The target is FliS from Pseudomaricurvus, a chaperone that assists flagellar export. The site is largely helical, with a hydrophobic patch beside polar and acidic residues.

Target sequence: MKGPELYRQIDLKAKVYSASPHQLIALMYEGVLTSLAEARQAMESNQLSAKGQHITKAITILSGLRESLDLSIESDFPHNLDNLYDYMQRRLLQASTEMDVSMIEEVSELLLVVKSGWDQIKPQRPESR

Starting nanobody, numbered sequentially rather than by an antibody scheme: EVQLVESGGGLVQPGGSLRLSCAASDYISSFYLLGWYRQAPGKGREFVAAILRRDITLYADSVKGRFTISRDNSKNTVYLQMNSLRAEDTAVYYCAAGERITSDKRYWGQGTQVTVSS

Predicted complex (target, then binder):
């Protein structure tokens, strides 16, 4: 069987969450990952101006992700995630200064772990019916 | 209480352009999220575009490259420039504001009709 169940879950998620915060956060993760891939490519091609623009975009989106956290929750998790985003931002600045692609790859791997956890959050089922 | 008032909707031919405006009764700089959603008859409300703090812009895949969201804090107004309009863009467009991206406190305007004639 092809993945019709996966397709239905994706379609349901998109429909149920089309106006939800989950979709907006997912778009922000994709935006960071895209900017990092573009920065890596610019570094490998020695395009300093483009590299700087892509790193700046990634850092800016990470600031948006940090601002989306609810730090008033009585739990370590939002604070740990905020610290991780802060680390990513500092690492990307260092990667840009040193022209070090491995630091971009490190941040990308960390962000993929966070995104995987976010993508696994199940949609809230409709009440009736 | 925050009031959002949309304007700029109307009838337009395919390929045409419209600019939607959303005037807010409170400072738009106090919101993390300002955005546009739309609802076609018989469908759920879907995300179109958002502008966040630090001018981060987000777009649904269906409108990327055709729509541009912007804001003017001095006029307390959010804009949606819609170019290359298609029949599929026909919907009621709602302005939205939120204190956080994940906030359940979401304010909505009354909606403005956009009709792309086929």
């Amino acid at each position: 069987m092809k993945g019709p169940e996966l397709y239905r879950q994706i379609d349901l998620k998109a429909k149920v969450y089309s106006a939800s915060p989950h979709q907006l956060i997912a778009l922000m993760y994709e935006g960071v990952l895209t900017s990092l891939a573009e920065a890596r490519q610019a570094m490998e091609s020695n395009q300093l101006s483009a590299k700087g623009q892509h790193i700046t975009k990634a850092i800016t989106i990470l600031s948006g992700l940090r601002e989306s956290l609810d730090l008033s929750i009585e739990s370590d998790f939002p604070h740990n995630l905020d610290n991780l985003y802060d680390y990513m931002q500092r690492r990307l600045l260092q990667a840009s200064t040193e022209m070090d692609v491995s630091m971009i790859e490190e941040v990308s791997e960390l962000l993929l772990v966070v995104k995987s956890g976010w993508d696994q959050i199940k949609p809230q089922r409709p009440e009736s019916r | 209480e925050v009031q959002l008032v949309e304007s700029g909707g109307g009838l337009v031919q395919p390929g045409g352009s419209l600019r939607l405006s959303c005037a807010a009764s409170d400072y738009i700089s106090s919101f993390y999220l300002l955005g546009w959603y739309r609802q076609a008859p018989g469908k759920g409300r879907e995300f179109v575009a958002a502008i966040l703090r630090r001018d981060i812009t987000l777009y649904a895949d269906s409108v990327k490259g055709r729509f541009t969201i912007s804001r003017d804090n001095s006029k307390n107004t959010v804009y949606l420039q819609m170019n290359s309009l298609r029949a599929e863009d026909t919907a009621v467009y709602y302005c939205a504001a939120g204190e956080r991206i994940t906030s359940d406190k979401r304010y909505w305007g009354q909606g403005t009709q956009v009709t792309v004639s086929s």

Initially, binder Leu33, Phe47, Leu52, Leu58 and Ile101 cover the patch around target Leu24, Leu27 and Met28, while binder Arg54 and Arg100 pair with target Glu67 and Asp70. All structures and outcomes here come from computer prediction, not measurement. Each mutant is compared with its parent, the best design so far.

Problem: Binder Tyr59 in CDR2 grazes target Leu27. After Tyr59 to Phe, is the binder predicted to attach better?

Solution: No, about as before, so the parent stays. Phe59 also grazes Leu27, suggesting that the lost hydroxyl contributes little.

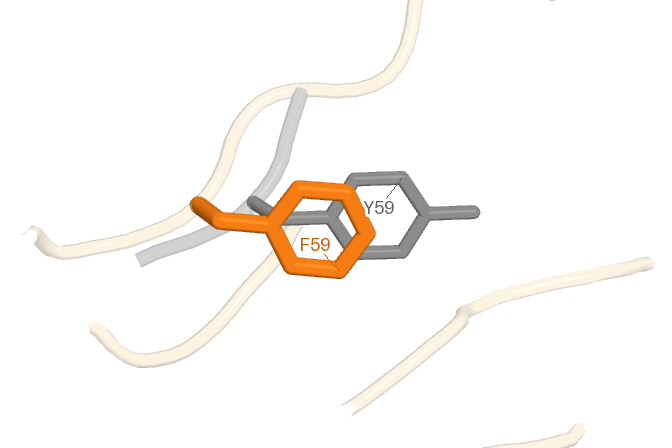
Binder Tyr59 to Phe, with no target residue near enough to draw; close-ups show old side chains gray, new ones orange and target residues blue. Each close-up shows one of several predicted models, with close polar atoms joined by dashes; only those that persist from model to model count as bonds in the text.

Problem: Binder Tyr32 rests on target Glu67, Arg54 touches Ser63 and pairs with Glu67, Glu99 has no steady contact, and Arg106 brushes Pro21. Would Tyr32 to Arg, Arg54 to Leu, Glu99 to Asp and Arg106 to Lys together hurt predicted binding?

Solution: Yes, they are predicted to hurt. The mutant cannot be placed reliably. Leucine cannot keep the salt bridge, but no single substitution can be blamed.

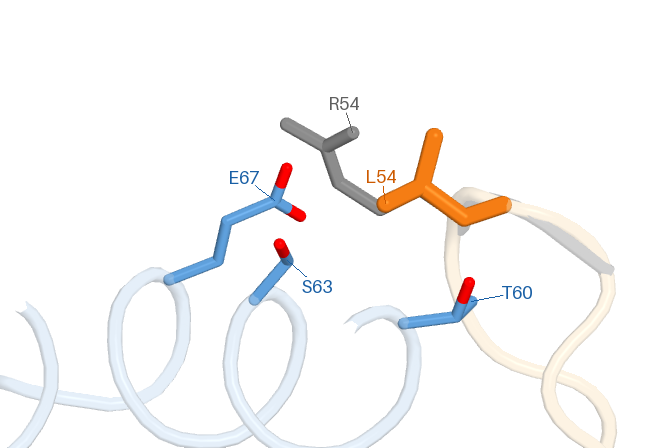
Binder Arg54 to Leu, with target Thr60, Ser63 and Glu67.

Problem: Binder Leu33 in CDR1 lies against target Leu24. Is Leu33 to Met expected to increase affinity?

Solution: No, a decrease is expected. Methionine is also hydrophobic, and without a dependable pose the contacts cannot explain the loss in this parent.

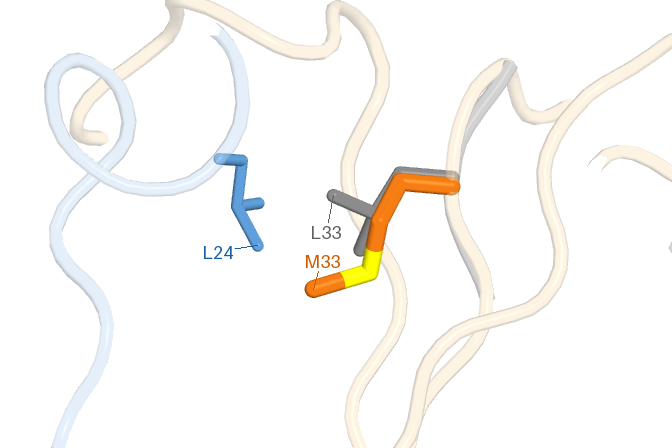
Binder Leu33 to Met, with target Leu24.

Problem: Binder Arg106 in CDR3 only brushes target Pro21. Does Arg106 to Ser give a stronger or weaker predicted binder?

Solution: A weaker one, with an uncertain pose. A long side chain may help here, though so faint a contact explains little.

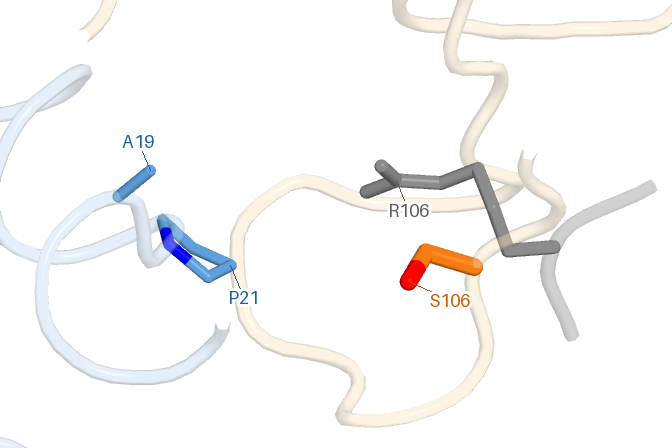
Binder Arg106 to Ser, with target Ala19 and Pro21.

Problem: In CDR2, binder Arg53 grazes target Glu67, Arg54 contacts Ser63 and Glu67, Leu58 covers Leu24, Leu27 and Met28, and Tyr59 grazes Leu27. After Arg53 to Gln, Arg54 to Ser, Leu58 to Phe and Tyr59 to Phe, is attachment predicted to improve?

Solution: No, the mutant is predicted to attach less well, and its position is unresolved. Phe59 alone is neutral, so suspicion falls on the two lost charges near Glu67 or the bulkier ring at 58.

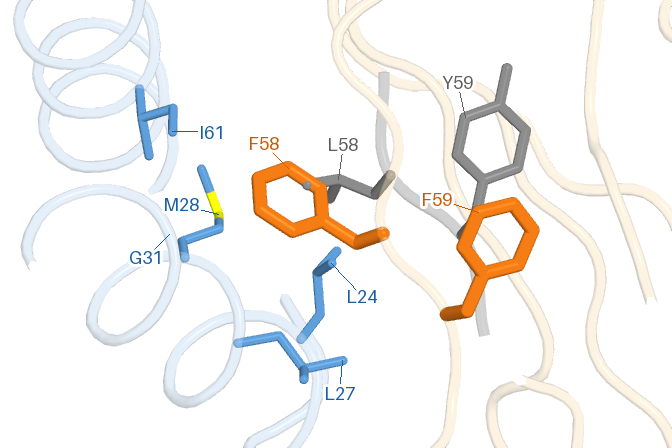
Binder Leu58 to Phe and Tyr59 to Phe, with target Leu24, Leu27, Met28, Gly31 and Ile61.

Problem: Binder Leu52 touches target Met28, Arg54 meets Ser63 and Glu67, Ile56 rests on Thr60 and Ile61, and Leu58 covers the hydrophobic patch. Would Leu52 to Arg, Arg54 to Tyr, Ile56 to Val and Leu58 to Met hurt predicted binding?

Solution: Yes, they are predicted to hurt, and no trustworthy pose emerges. A charge beside Met28 and a shorter side chain at 56 are plausible costs, but neither is isolated.

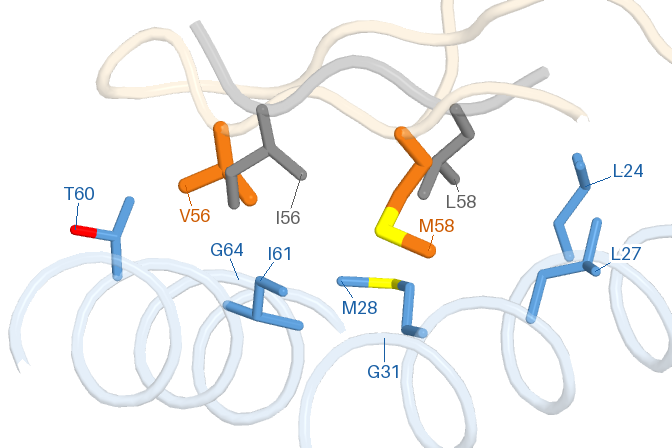
Binder Leu58 to Met and Ile56 to Val, with target Leu24, Leu27, Met28, Gly31, Thr60, Ile61 and Gly64.

Problem: Binder Leu58 contacts target Leu24, Leu27 and Met28. Is Leu58 to Met alone expected to raise affinity?

Solution: No, a decrease is expected, with the pose in doubt. Leucine's compact, branched shape may fit this patch better than a flexible chain.

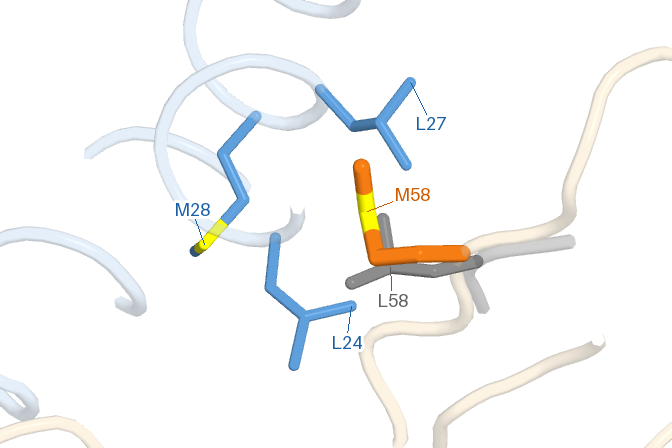
Binder Leu58 to Met, with target Leu24, Leu27 and Met28.

Problem: Binder Leu33 touches target Leu24, Arg54 meets Ser63 and Glu67, and Arg100 pairs with Asp70. Do Leu33 to Val, Arg54 to Pro and Arg100 to Leu give a stronger or weaker predicted binder?

Solution: A weaker one, which cannot be positioned with confidence. Removing both salt-bridging arginines may be responsible, and proline could also distort CDR2. The starting design remains the parent.

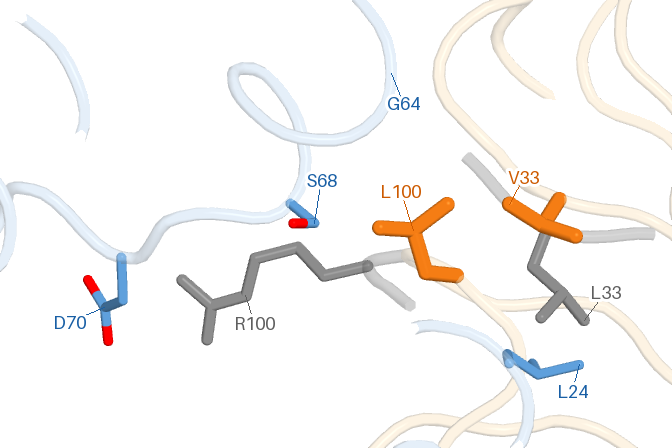
Binder Arg100 to Leu and Leu33 to Val, laid onto the parent's pose, with target Leu24, Gly64, Ser68 and Asp70.

Problem: Binder Tyr32 in CDR1 rests on target Glu67. After Tyr32 to His, is the binder predicted to attach better?

Solution: Yes, better attachment is predicted, and this mutant becomes the parent. His32 still touches Glu67, while binder Ile101 and Thr102 lose their packing on target Ile25 and Pro21, respectively. A smaller polar side chain may suit the acidic neighbour, though the contacts show no clear gain.

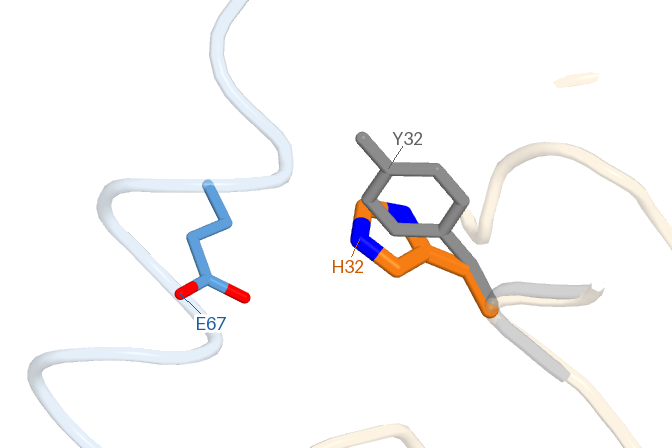
Binder Tyr32 to His, with target Glu67 and the old binder laid onto the new pose.

Problem: Binder His32 touches target Glu67, and Arg54 contacts Thr60 and Ser63 while pairing with Glu67. Thr102 grazes Pro21, Ile25 and Ser68, and Arg106 grazes Leu24. Would His32 to Ser, Arg54 to Gln, Thr102 to Ile and Arg106 to Tyr hurt predicted binding?

Solution: No, they should actually help, according to the prediction, and all four are kept. The pose shifts. Ser32 and Gln54 hydrogen-bond to Glu67, Gln54 touches Thr60, Ile102 settles on Ile25 and Ser68, and Tyr106 brushes Pro21 and Leu24.

Elsewhere, binder Arg53 now forms a salt bridge with Glu67, binder Tyr37 hydrogen-bonds to target Ser20, and binder Asp61 no longer sits near the like-charged target Glu30. Richer polar pairing and added hydrophobic packing probably share the credit.

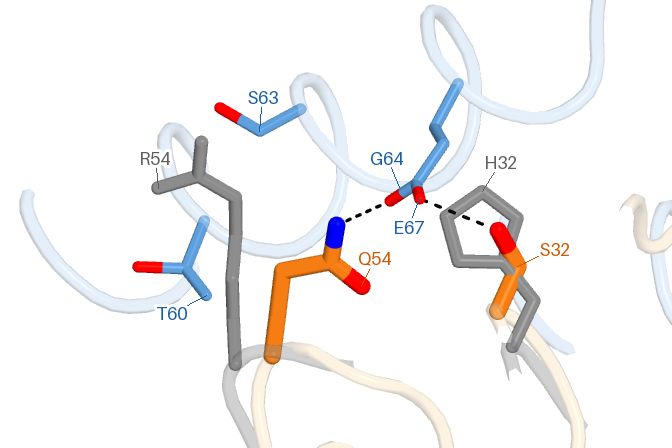
Binder Arg54 to Gln and His32 to Ser, with target Thr60, Ser63, Gly64 and Glu67.

Problem: Binder Gln54 contacts target Thr60 and Glu67, Leu58 covers the hydrophobic patch, Glu99 has no steady partner, and Ile102 touches Ile25 and Ser68. Are Gln54 to Leu, Leu58 to Tyr, Glu99 to Asp and Ile102 to Thr expected to increase affinity?

Solution: No, a large decrease is expected. In a shifted pose, Leu54 loses the Glu67 hydrogen bond and Thr102 has no steady contact. Binder Tyr37 and Phe47 lose target Ser20 and Leu27, respectively. Tyr58 still covers the patch, Asp99 gains a backbone hydrogen bond with Glu67, and binder Ala50 meets Leu24, but these apparently cannot compensate.

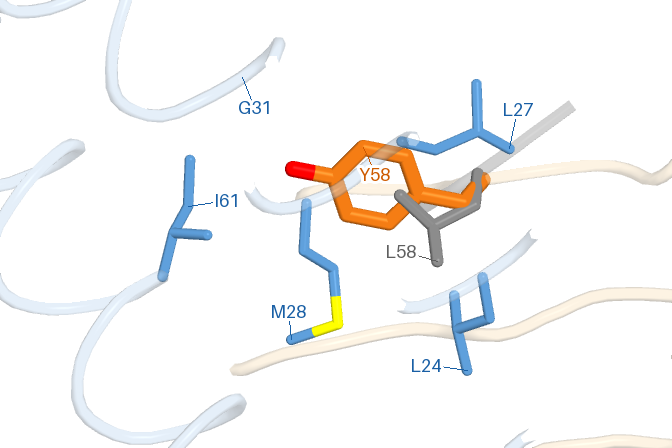
Binder Leu58 to Tyr, with target Leu24, Leu27, Met28, Gly31 and Ile61.

Problem: Binder Leu33 touches target Leu24, while Thr57 in CDR2 and Asp104 in CDR3 lack steady contacts. Do Leu33 to Met, Thr57 to Glu and Asp104 to Asn give a stronger or weaker predicted binder?

Solution: A stronger one, and the new parent. Met33 keeps the Leu24 contact and the other two gain none, leaving the improvement unexplained. Met33 alone hurts the starting design, so either its surroundings matter or its companions outweigh it.

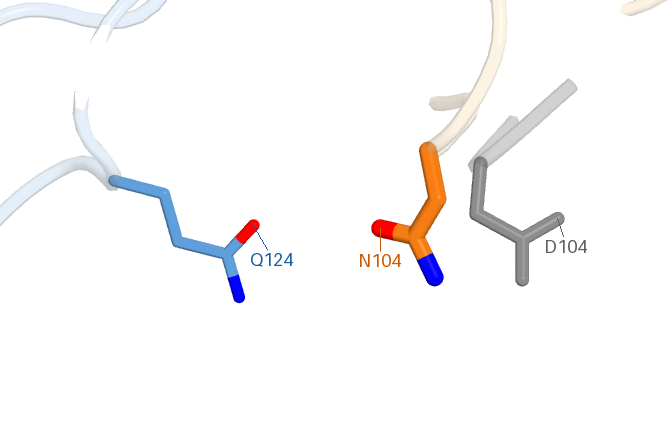
Binder Asp104 to Asn, with target Gln124.

Problem: Binder Gly98 in CDR3 makes no steady target contact. After Gly98 to Ala, is attachment predicted to improve?

Solution: Yes, the mutant is predicted to attach better and is carried forward. Ala98 has no steady contact either, but binder Arg100 gains packing on target Ser68 and Leu69, while binder Ser32 loses its hydrogen bond to Glu67. Alanine restricts the backbone more than glycine and may hold CDR3 in a useful shape.

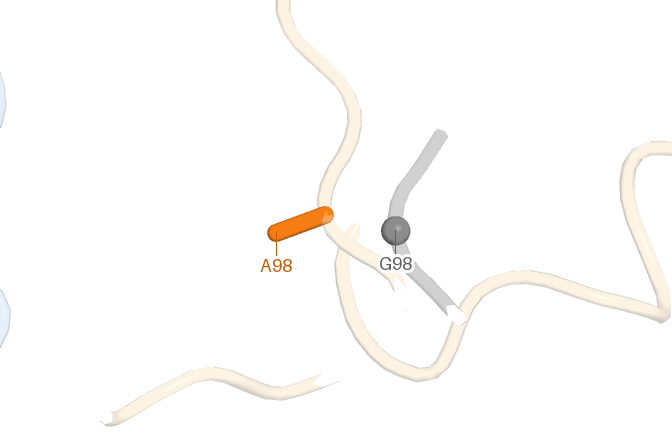
Binder Gly98 to Ala, with no target residue near enough to draw.

Problem: Binder Arg100 lies along target Ser68, Leu69 and Asp70 and hydrogen-bonds to the Leu69 backbone. Would Arg100 to Leu hurt predicted binding?

Solution: Yes, it is predicted to hurt greatly. Leu100 merely grazes Glu67. It probably lacks the reach and hydrogen-bond donors that suit this acidic loop.

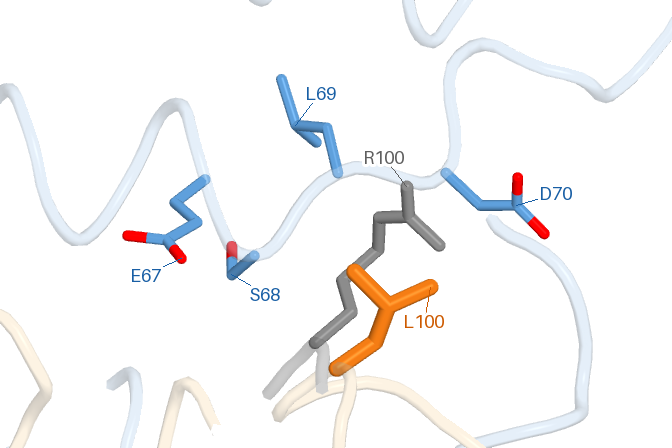
Binder Arg100 to Leu, with target Glu67, Ser68, Leu69 and Asp70.

Problem: Binder Arg53 rests on target Glu67 and forms a salt bridge with it. Is Arg53 to Ser expected to increase affinity?

Solution: No, a decrease is expected. Ser53 and Ser32 both hydrogen-bond to Glu67, while binder Arg100 loses its packing on target Leu69. Neutral hydrogen bonds seem an incomplete replacement for the charge pair.

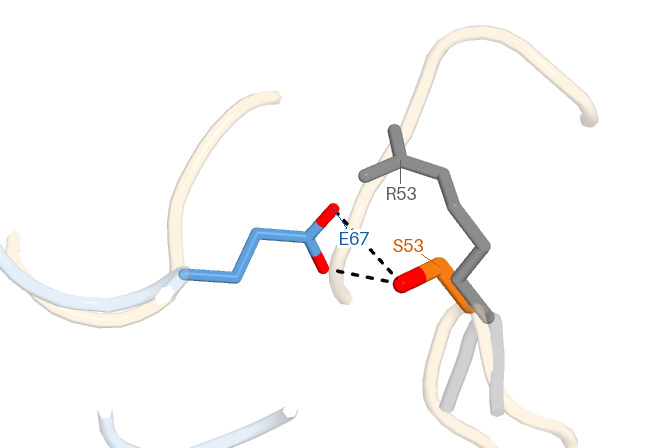
Binder Arg53 to Ser, with target Glu67.

Problem: Binder Gln54 contacts target Thr60 and Glu67, Ile102 touches Ile25 and Ser68, Asn104 grazes Tyr17, and Tyr106 rests on Pro21. Do Gln54 to Leu, Ile102 to Thr, Asn104 to Pro and Tyr106 to Gln give a stronger or weaker predicted binder?

Solution: A much weaker one. The pose shifts, and Leu54 touches Thr60, Ser63 and Glu67 without a hydrogen bond. Thr102 bonds to the Ser68 backbone but leaves Ile25, Pro104 grazes Tyr17, Gln106 only brushes Ser20, and binder Arg53 loses its packing on Glu67. Both mutants combining Leu54 with Thr102 fare far worse, which implicates the pair without isolating either.

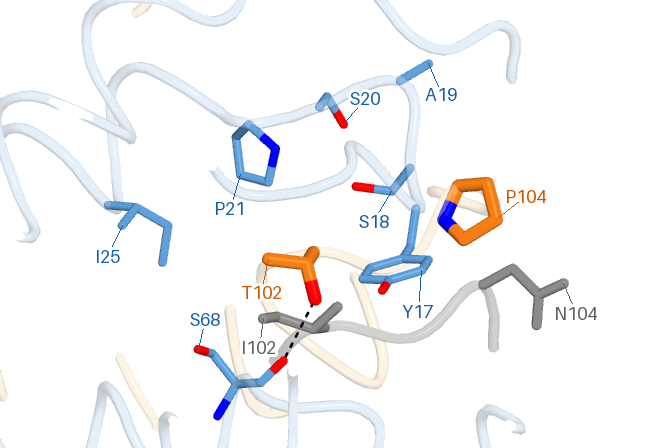
Binder Ile102 to Thr and Asn104 to Pro, with target Tyr17, Ser18, Ala19, Ser20, Pro21, Ile25 and Ser68.

The best design is the Gly98 to Ala mutant, which also carries Ser32, Met33, Gln54, Glu57, Ile102, Asn104 and Tyr106. It is predicted to bind far better than the start, with a confidently modelled interface.

Final sequence: EVQLVESGGGLVQPGGSLRLSCAASDYISSFSMLGWYRQAPGKGREFVAAILRQDIELYADSVKGRFTISRDNSKNTVYLQMNSLRAEDTAVYYCAAAERIISNKYYWGQGTQVTVSS

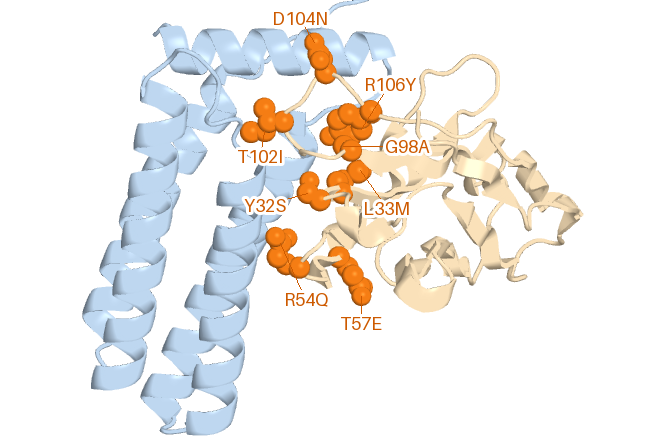
The final complex, with the target pale blue, the binder pale orange and side chains that differ from the start as orange spheres.

The predictions favor hydrophobic cover for target Leu24, Ile25, Leu27 and Met28, supplied by binder Met33, Phe47, Leu52, Leu58, Ile101 and Ile102. Binder Ile56 extends this cover to target Thr60 and Ile61, and Tyr106 to Pro21. The acidic edge favors long hydrogen-bond donors: binder Arg53 and Gln54 at target Glu67, and Arg100 along Ser68 to Asp70. Alanine at binder position 98 appears to help indirectly.

Single substitutions argue against leucine at binder position 100, serine at 53 or 106, and methionine at 58. Combined substitutions suggest, less firmly, avoiding aromatic rings at 58 and leucine at 54 together with threonine at 102.